# A nanobody against ribosomal protein bL12

The target was bL12, a protein of the bacterial large ribosomal subunit that helps recruit translation factors.

Target sequence: MADLKKFAEELVNLTVKEVNELAKILKEEYGIEPAAAAVAVAAPAAADAAPAAAEKTSFDVILKNAGGQKLQIVKLVKDLTGLGLKEAKAVVDAAPGPVKEGVSKEEAENIKKTLEESGAEVELK

The binder was a nanobody of 122 residues, numbered here sequentially along the chain rather than by an antibody convention.

Starting sequence: QVQLVESGGGSVQPGESLRLSCQASGRISSFAGMAWYRQAPGKQRELVARISRSGYTYYGDSAWGRFTISRDNTRNTVYLQMTSLNVEDTAVYYCNGEKYKNDNDLDPVYYWGRGTQVTVSS

Modelled complex:
């Protein structure tokens, strides 16, 4: 085991851009996705989430503010809604407004968390 | 170089169901999203359904409530389950894949299959 300490130092010194590029390489070359996306793929089939959502009515995810990383937020909204790029950008530009409506509590909280991790301000109703 | 091949089209009667498949030569997980479009004679190509990389779906007005898009990353295949078909659903159905051109902008690159014919007639 050579220089794990050296590797750790290099890792913490990466810029945000370099971290994003590394994540993209891992995803594209090795099939490794962020834990939230991997959990979402495994979890959406889980029946447990559906029963809880059925008792409470649907939730709406409201984007209040895209924050300082608008390009990233547009990409996330596109992925989270299945919309085309133009439509997703329009949703972000129209903030405050709904991103996703009529989803389960668990799905709404996951979406909110994902957007907030990229700097957006999100409210569930 | 990436190829998308549709299958499962054919002739059916009104009210019947049909499942379309789209097989990719590369990994479908590399696409930012995948979709089904259709083009009826004399009409513009229109979106039927879209599925994002994370599995979220969006349906065009013509598909709402009747069609379901799904994806199997293990088989590199995207499906369109069509139910309650009517004559107006007669069209060539195209599989579509979307990738980002680069990280610095939002310009997509689209990949299209050759299409599969769906005909609904009595």
């Amino acid at each position: 085991m050579a220089d794990l300490k050296k590797f750790a130092e290099e890792l913490v010194n990466l810029t945000v851009k370099e971290v994003n590029e590394l994540a993209k390489i891992l995803k594209e070359e090795y099939g490794i996705e962020p834990a939230a996306a991997a959990v979402a793929v495994a979890a959406p089939a889980a029946a447990d989430a559906a029963p809880a959502a059925a008792e409470k009515t649907s939730f709406d995810v409201i984007l209040k503010n895209a924050g300082g990383q608008k390009l990233q937020i547009v990409k996330l909204v596109k992925d989270l809604t299945g919309l085309g790029l133009k439509e997703a950008k329009a949703v972000v530009d129209a903030a405050p407004g709904p991103v996703k409506e009529g989803v389960s509590k668990e799905e709404a909280e996951n979406i909110k968390k994902t957007l907030e991790e990229s700097g957006a301000e999100v409210e569930l109703k | 170089q990436v190829q998308l091949v549709e299958s499962g089209g054919g002739s059916v009667q009104p009210g019947e169901s049909l499942r379309l498949s789209c097989q990719a030569s590369g990994r479908i997980s590399s696409f930012a999203g995948m979709a089904w479009y259709r083009q009826a004679p004399g009409k513009q190509r229109e979106l039927v359904a879209r599925i994002s990389r994370s599995g979220y779906t969006y349906y065009g007005d013509s598909a709402w409530g009747r069609f379901t898009i799904s994806r199997d990353n293990t088989r590199n295949t995207v499906y369109l389950q069509m139910t309650s078909l009517n004559v107006e659903d007669t069209a060539v159905y195209y599989c579509n894949g979307e990738k980002y051109k680069n990280d610095n902008d939002l310009d997509p690159v689209y990949y299209w299959g050759r299409g599969t014919q769906v005909t609904v007639s009595s």

The site on the target was largely helical. It ran from Leu71 through Val74, Lys75, Lys78, Asp79, Leu80 and Thr81, crossed a loop formed by Gly82, Leu83 and Gly84, and continued into Leu85 and Lys89, with Lys100 on a nearby strand.

All structures and outcomes described here were computed, and none was measured. Each candidate was made from the best design so far, the incumbent, and compared with it. The first incumbent was the starting nanobody, which could not be placed reliably on the target.

## Leu106 to His and Asp107 to Pro

Swapping Leu106 to His and Asp107 to Pro in the nanobody's CDR3 was predicted to impair binding. The pair exchanged an aliphatic side chain for a polar ring, removed a charge and restricted the backbone. Neither design had a dependable pose, so no contact could explain the result, and the starting sequence was kept.

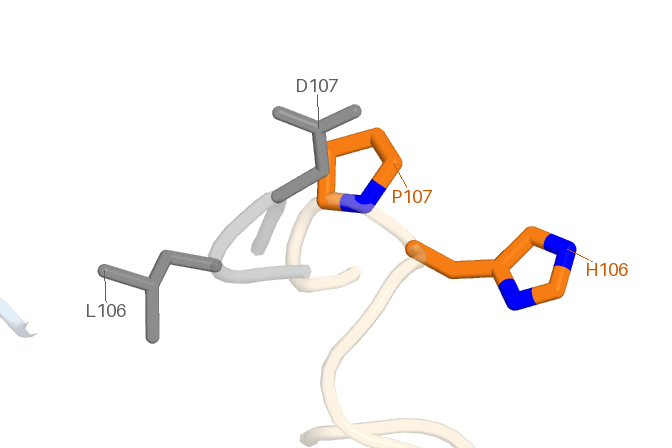
Leu106 to His and Asp107 to Pro, with the old binder laid onto the new pose, old side chains gray and new ones orange; target residues, blue in these close-ups, are too distant to appear here. The close-ups each come from a single predicted structure, whose polar contacts are dashed; the discussion ignores those that don't recur across predictions.

## Tyr58 to Leu and Tyr100 to His

A candidate with Tyr58 to Leu in CDR2 and Tyr100 to His in CDR3 was also expected to bind less well. Both swaps reduced the aromatic surface of the binder's loops, but with the pose still unresolved, neither could be tied to a lost interaction. They were discarded.

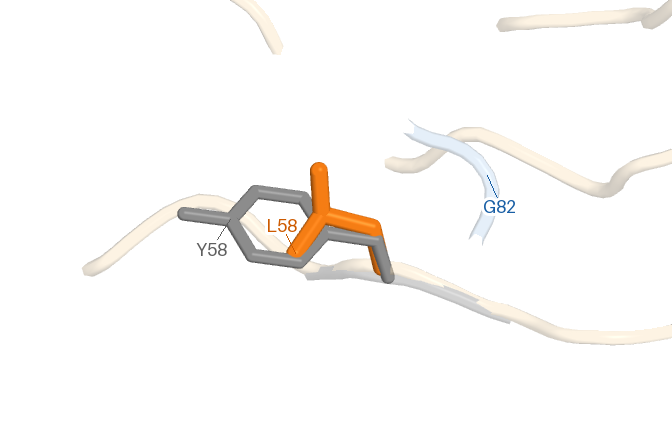
Tyr58 to Leu near target Gly82, with the old binder laid onto the new pose.

## Ala32 to Pro and Asp107 to Glu

Ala32 to Pro in CDR1, together with Asp107 to Glu in CDR3, left predicted binding about the same. In this model Pro32 rested against target Lys78, and the binder's Glu107 grazed target Leu85. These contacts brought no clear advantage, and the incumbent stayed.

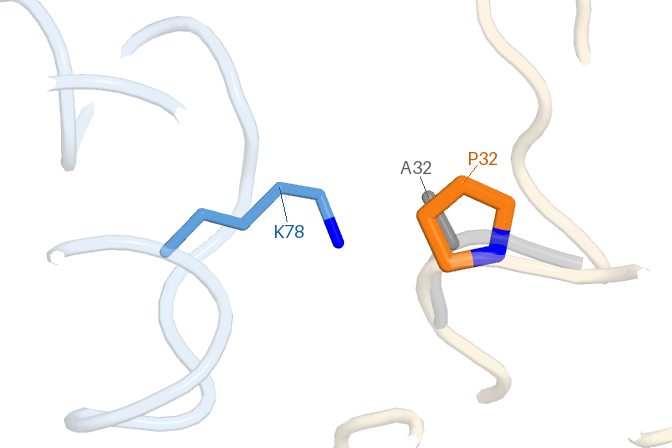
Ala32 to Pro beside target Lys78, with the old binder laid onto the new pose.

## Ser52 to Gly and Tyr56 to Trp

Two CDR2 swaps, Ser52 to Gly and Tyr56 to Trp, were predicted to impair binding. One removed a hydroxyl group and loosened the backbone, while the other enlarged an already bulky ring. No trustworthy pose emerged to show which mattered, and neither was retained.

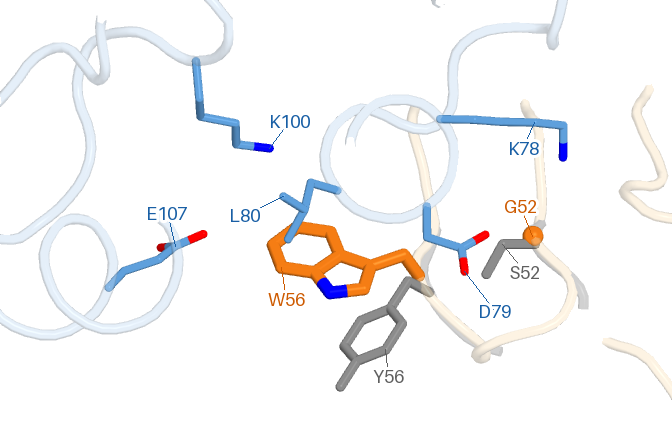
Ser52 to Gly and Tyr56 to Trp near target Lys78, Asp79, Leu80, Lys100 and Glu107, with the old binder laid onto the new pose.

## Arg50 to Asn and Tyr58 to Gly

When Arg50 became Asn and Tyr58 became Gly, modelled binding weakened. CDR2 gave up a long cationic side chain and an aromatic ring, and with them much potential contact surface. The uncertain placement allowed no firmer explanation, and the candidate was dropped.

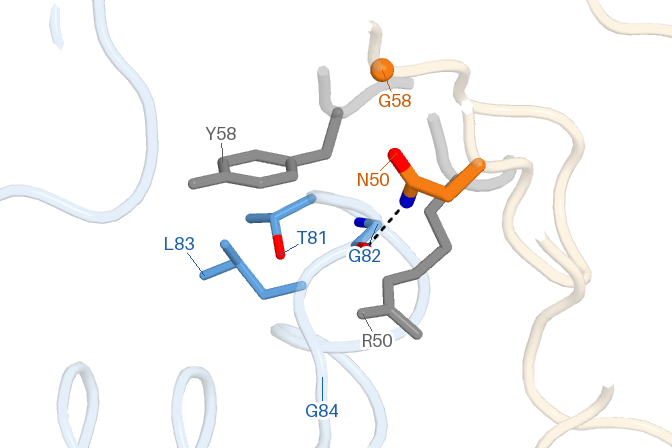
Arg50 to Asn and Tyr58 to Gly, shown with target Thr81, Gly82, Leu83 and Gly84.

## Tyr110 to Glu

The single swap Tyr110 to Glu made no appreciable difference to predicted binding. Replacing a ring with a carboxylate in CDR3 was a substantial chemical change, but it said little about the site while the nanobody lacked a settled orientation. Tyr110 remained.

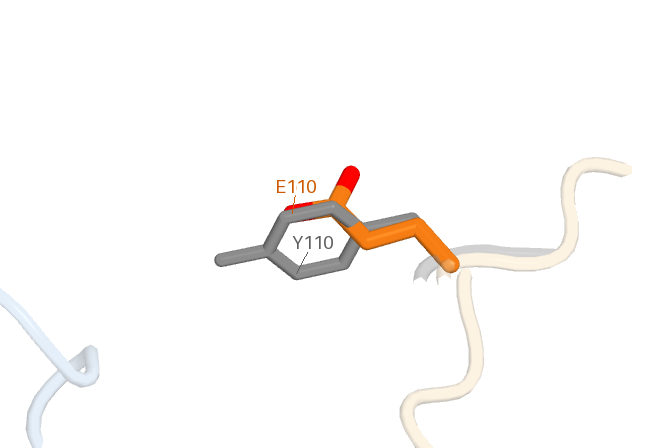
Tyr110 to Glu, with the old binder laid onto the new pose and no target residue near enough to draw.

## Tyr100 to Arg and Asp105 to Glu

Tyr100 to Arg and Asp105 to Glu, both in CDR3, were together predicted to impair binding. An added positive charge might have been unwelcome at a lysine-rich site, although there was no reliable pose to support that inference. The starting sequence remained the incumbent.

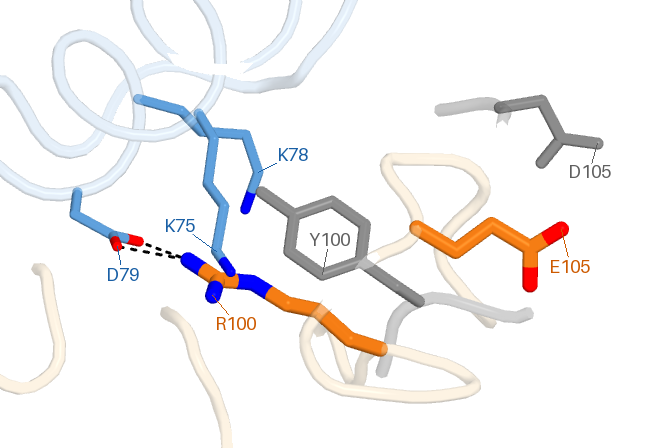
Tyr100 to Arg and Asp105 to Glu, shown with target Lys75, Lys78 and Asp79.

## Tyr56 to Val and Asn102 to Ser

Combining Tyr56 to Val in CDR2 with Asn102 to Ser in CDR3 was predicted to improve binding. The nanobody now took up a defined position, with Val56 lying against target Leu80 and Thr81, while Ser102 made no consistent contact. A short, branched hydrocarbon plausibly suited the nonpolar parts of those target residues, though the two swaps were not tested separately. This candidate became the incumbent.

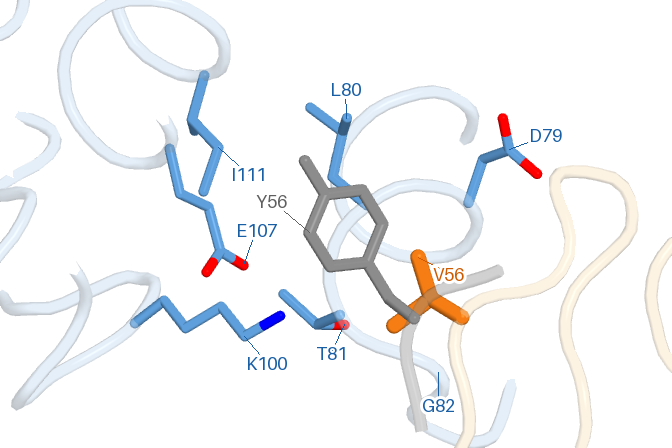
Tyr56 to Val, shown with target Asp79, Leu80, Thr81, Gly82, Lys100, Glu107 and Ile111.

## Val56 to Leu

Changing Val56 to Leu was predicted to impair binding severely. Valine had fitted against target Leu80 and Thr81, whereas with leucine the complex lost its well-defined arrangement. Leucine is just one carbon larger, but it branches farther from the backbone and reaches farther out. The position therefore seemed to demand a particular size and shape as well as hydrophobicity. Val56 was kept.

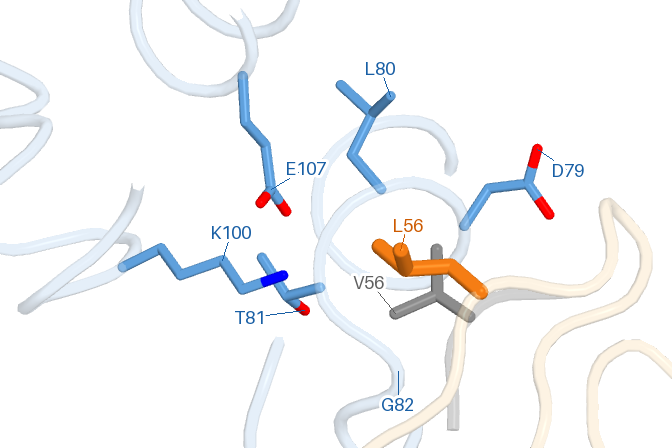
Val56 to Leu, shown with target Asp79, Leu80, Thr81, Gly82, Lys100 and Glu107.

## Gly33 to Ser and Arg50 to Phe

Gly33 to Ser in CDR1 and Arg50 to Phe in CDR2 produced a large fall in predicted binding. In the incumbent, Gly33 had just brushed target Lys78, and Arg50 had lain along target Leu83 and Gly84. The candidate could no longer be placed with confidence. A rigid ring may have followed the target loop less well than a flexible arginine, or serine may have crowded the interface. Both swaps were rejected.

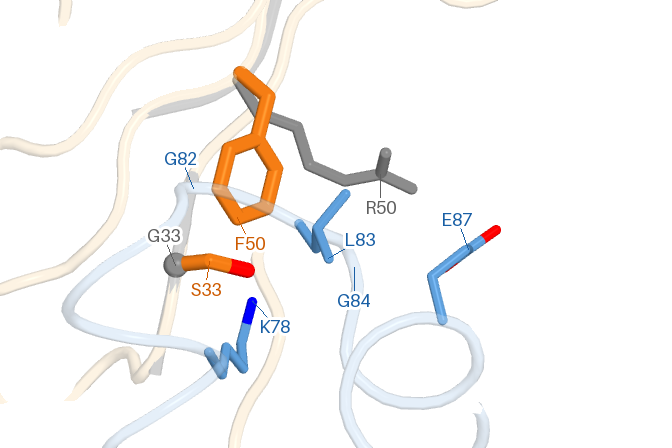
Gly33 to Ser and Arg50 to Phe near target Lys78, Gly82, Leu83, Gly84 and Glu87, with the variant laid onto the earlier design's pose.

## Leu106 to Ile

With Leu106 to Ile, computed binding was essentially unchanged. Leucine had covered target Leu71, Val74 and Lys75, and isoleucine kept these partners while also reaching Leu85. Elsewhere, the binder's Ser52 gained a hydrogen bond to target Asp79. The largely nonpolar patch apparently accepted either isomer, and the incumbent was not displaced.

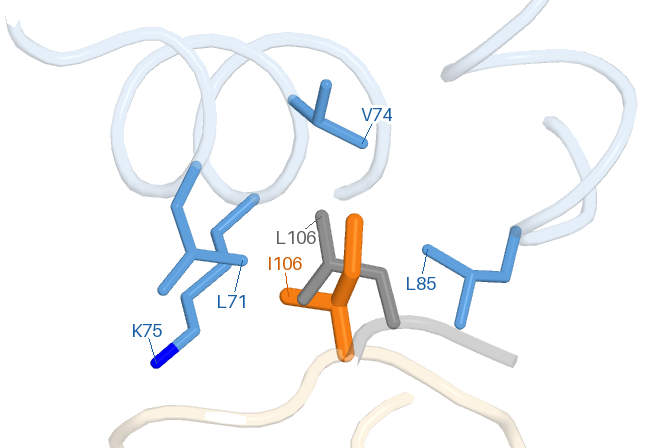
Leu106 to Ile, shown with target Leu71, Val74, Lys75 and Leu85.

## Tyr100 to Trp

Enlarging the binder's Tyr100 to Trp was predicted to improve binding. Tyrosine had touched target Lys75 and Leu85, and the broader indole extended to Val74 and Lys78 as well. Lysine has a long hydrocarbon stem, so the flanking lysines could offer an aromatic ring a good packing surface.

The binder's Tyr110 also came to rest on target Leu85. Against these gains, its Glu98 lost a hydrogen bond to the Leu85 backbone, and its Arg50 drew near the like charge of target Lys78. The wider packing presumably outweighed those costs, and Trp100 was carried forward.

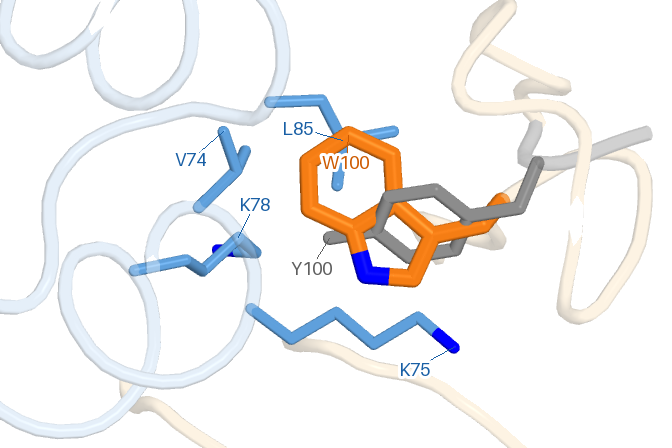
Tyr100 to Trp, shown with target Val74, Lys75, Lys78 and Leu85.

## Leu106 to Ile and Pro108 to Leu

Leu106 to Ile, this time paired with Pro108 to Leu, strengthened predicted binding. Ile106 retained target Leu71, Val74 and Lys75 and added Leu85 and Lys89. Pro108 had contacted target Leu85 and Lys86, whereas Leu108 met only Leu85. The binder's Ser102 and Asp105 gained backbone hydrogen bonds to target Lys75, while packing was lost between Arg50 and target Gly84, Glu98 and target Leu85, and Trp100 and target Val74.

Removing the proline may have let CDR3 settle around Lys75. Ile106 alone had been neutral, but that was before Trp100 was present, so the gain could not be assigned to Leu108 with certainty. Both swaps entered the incumbent.

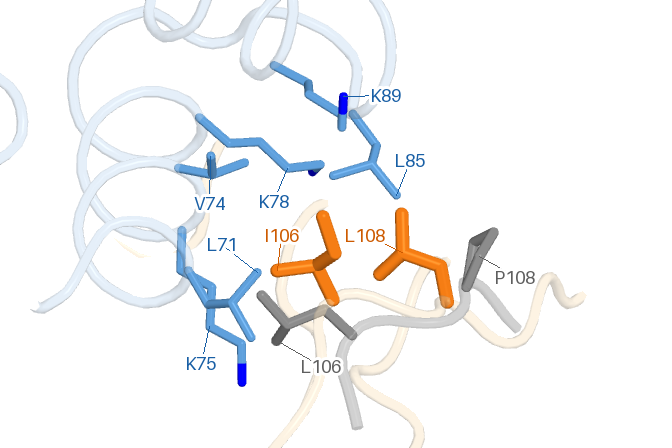
Leu106 to Ile and Pro108 to Leu near target Leu71, Val74, Lys75, Lys78, Leu85 and Lys89, with the old binder laid onto the new pose.

## Asp103 to Pro and Asp105 to Ser

Asp103 to Pro and Asp105 to Ser were jointly predicted to improve binding. Both CDR3 positions formed backbone hydrogen bonds with target Lys75 before and after, so the contacts did not explain the gain. The aspartate charges were evidently dispensable, even beside a lysine, and proline may have steadied the loop. The pair was adopted.

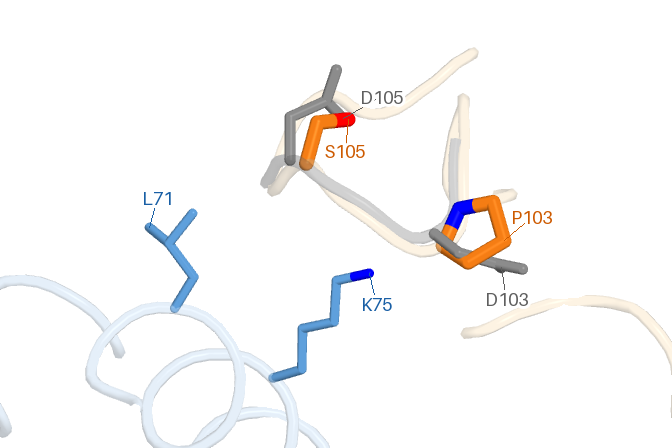
Asp103 to Pro and Asp105 to Ser, shown with target Leu71 and Lys75.

## Ser54 to Gly, Val56 to Tyr, Ser102 to Asn and Ile106 to Val

A candidate carrying Ser54 to Gly, Val56 to Tyr, Ser102 to Asn and Ile106 to Val was predicted to impair binding greatly. Ser54 had hydrogen-bonded to target Asp79 through both its hydroxyl and its backbone, and glycine kept only the backbone interaction. Tyr56 still touched target Leu80 but exchanged Thr81 for target Glu107. Asn102 only skimmed target Lys75, without the backbone hydrogen bond that serine had made. Val106 kept the same partners as isoleucine.

The lost hydrogen bonds and the renewed bulk at position 56 were all plausible causes, but none was isolated. The incumbent stood.

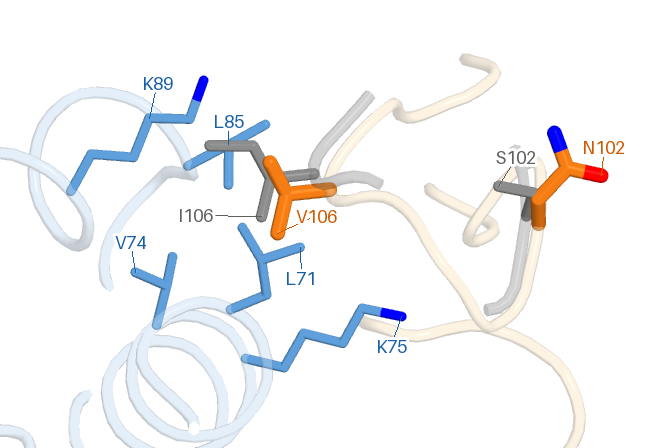
Ser102 to Asn and Ile106 to Val near target Leu71, Val74, Lys75, Leu85 and Lys89, with the old binder laid onto the new pose.

## Gly33 to Ala, Arg53 to Gln, Lys99 to Arg and Asn104 to Asp

Gly33 to Ala, Arg53 to Gln, Lys99 to Arg and Asn104 to Asp together were predicted to improve binding. Ala33 lightly touched target Lys78, where glycine had by then made no lasting contact. Gln53 preserved the backbone hydrogen bond to target Asp79. Position 99 still had no regular partner, and position 104 remained at the fringe of target Leu71 and Lys75.

Such small differences did not account for the result. Losing a positive charge and gaining a negative one may have suited the lysine-rich surface. All four swaps were carried forward.

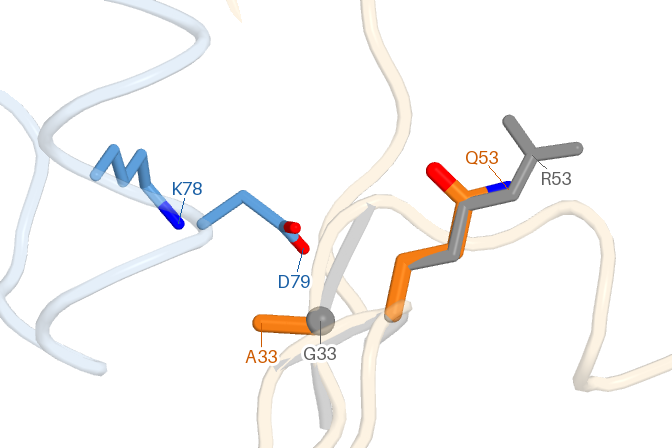
Gly33 to Ala and Arg53 to Gln, shown with target Lys78 and Asp79.

## Tyr58 to Phe and Ser102 to Leu

Tyr58 to Phe with Ser102 to Leu had little effect on predicted binding. Phenylalanine lay on target Gly82 and Leu83 as tyrosine had, and Leu102 maintained the backbone hydrogen bond to target Lys75. Neither hydroxyl appeared essential, and the incumbent was retained.

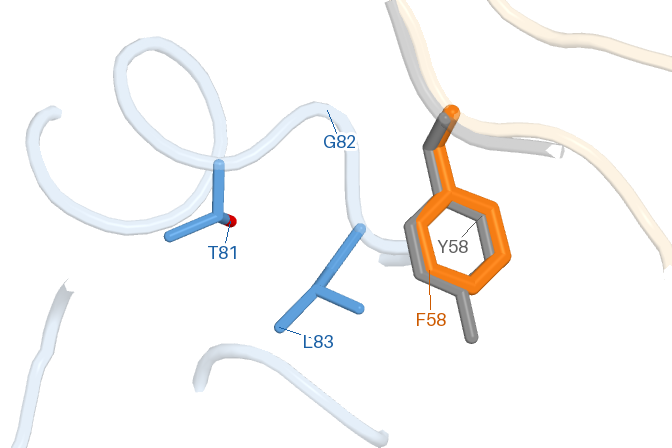
Tyr58 to Phe, shown with target Thr81, Gly82 and Leu83.

## The resulting design

The best design overall was the incumbent formed by the swaps at positions 33, 53, 99 and 104. It also carried Val56, Trp100, Ser102, Pro103, Ser105, Ile106 and Leu108 from earlier candidates. Its interface was modelled with confidence, and it was predicted to bind far better than the starting nanobody.

Final sequence: QVQLVESGGGSVQPGESLRLSCQASGRISSFAAMAWYRQAPGKQRELVARISQSGVTYYGDSAWGRFTISRDNTRNTVYLQMTSLNVEDTAVYYCNGERWKSPDSIDLVYYWGRGTQVTVSS

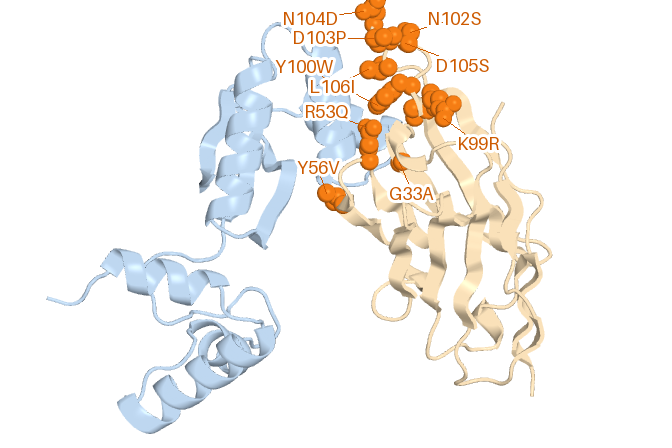
The whole final complex, with the target pale blue, the binder pale orange and side chains that differ from the start as orange spheres.

## What the target wanted from a binder

In CDR2, the predictions favored small hydroxyl side chains at 52 and 54, which joined the backbone of 53 in hydrogen bonding to target Asp79. They favored compact valine at 56 against target Leu80 and Thr81, and an aromatic ring at 58 over target Gly82 and Leu83. Arg50 hydrogen-bonded to the backbone of target Gly82 and lay on Leu83. Despite its proximity to target Lys78, both candidates that replaced it fared worse, though each carried another swap.

In CDR3, the predictions favored a broad aromatic at 100, set among target Lys75, Lys78 and Leu85, with the acidic Glu98 forming a salt bridge to Lys78. Branched aliphatic side chains at 106 and 108 covered the patch formed by target Leu71, Val74 and Leu85. Positions 102, 103 and 105 held target Lys75 through their backbone, so loop shape seemed to matter more there than side-chain charge.

The clearest thing to avoid was a side chain larger than valine at 56. On the weaker evidence of combined swaps, the predictions also disfavored glycine at 52 or 54, loss of the ring at 58, and histidine or arginine at 100.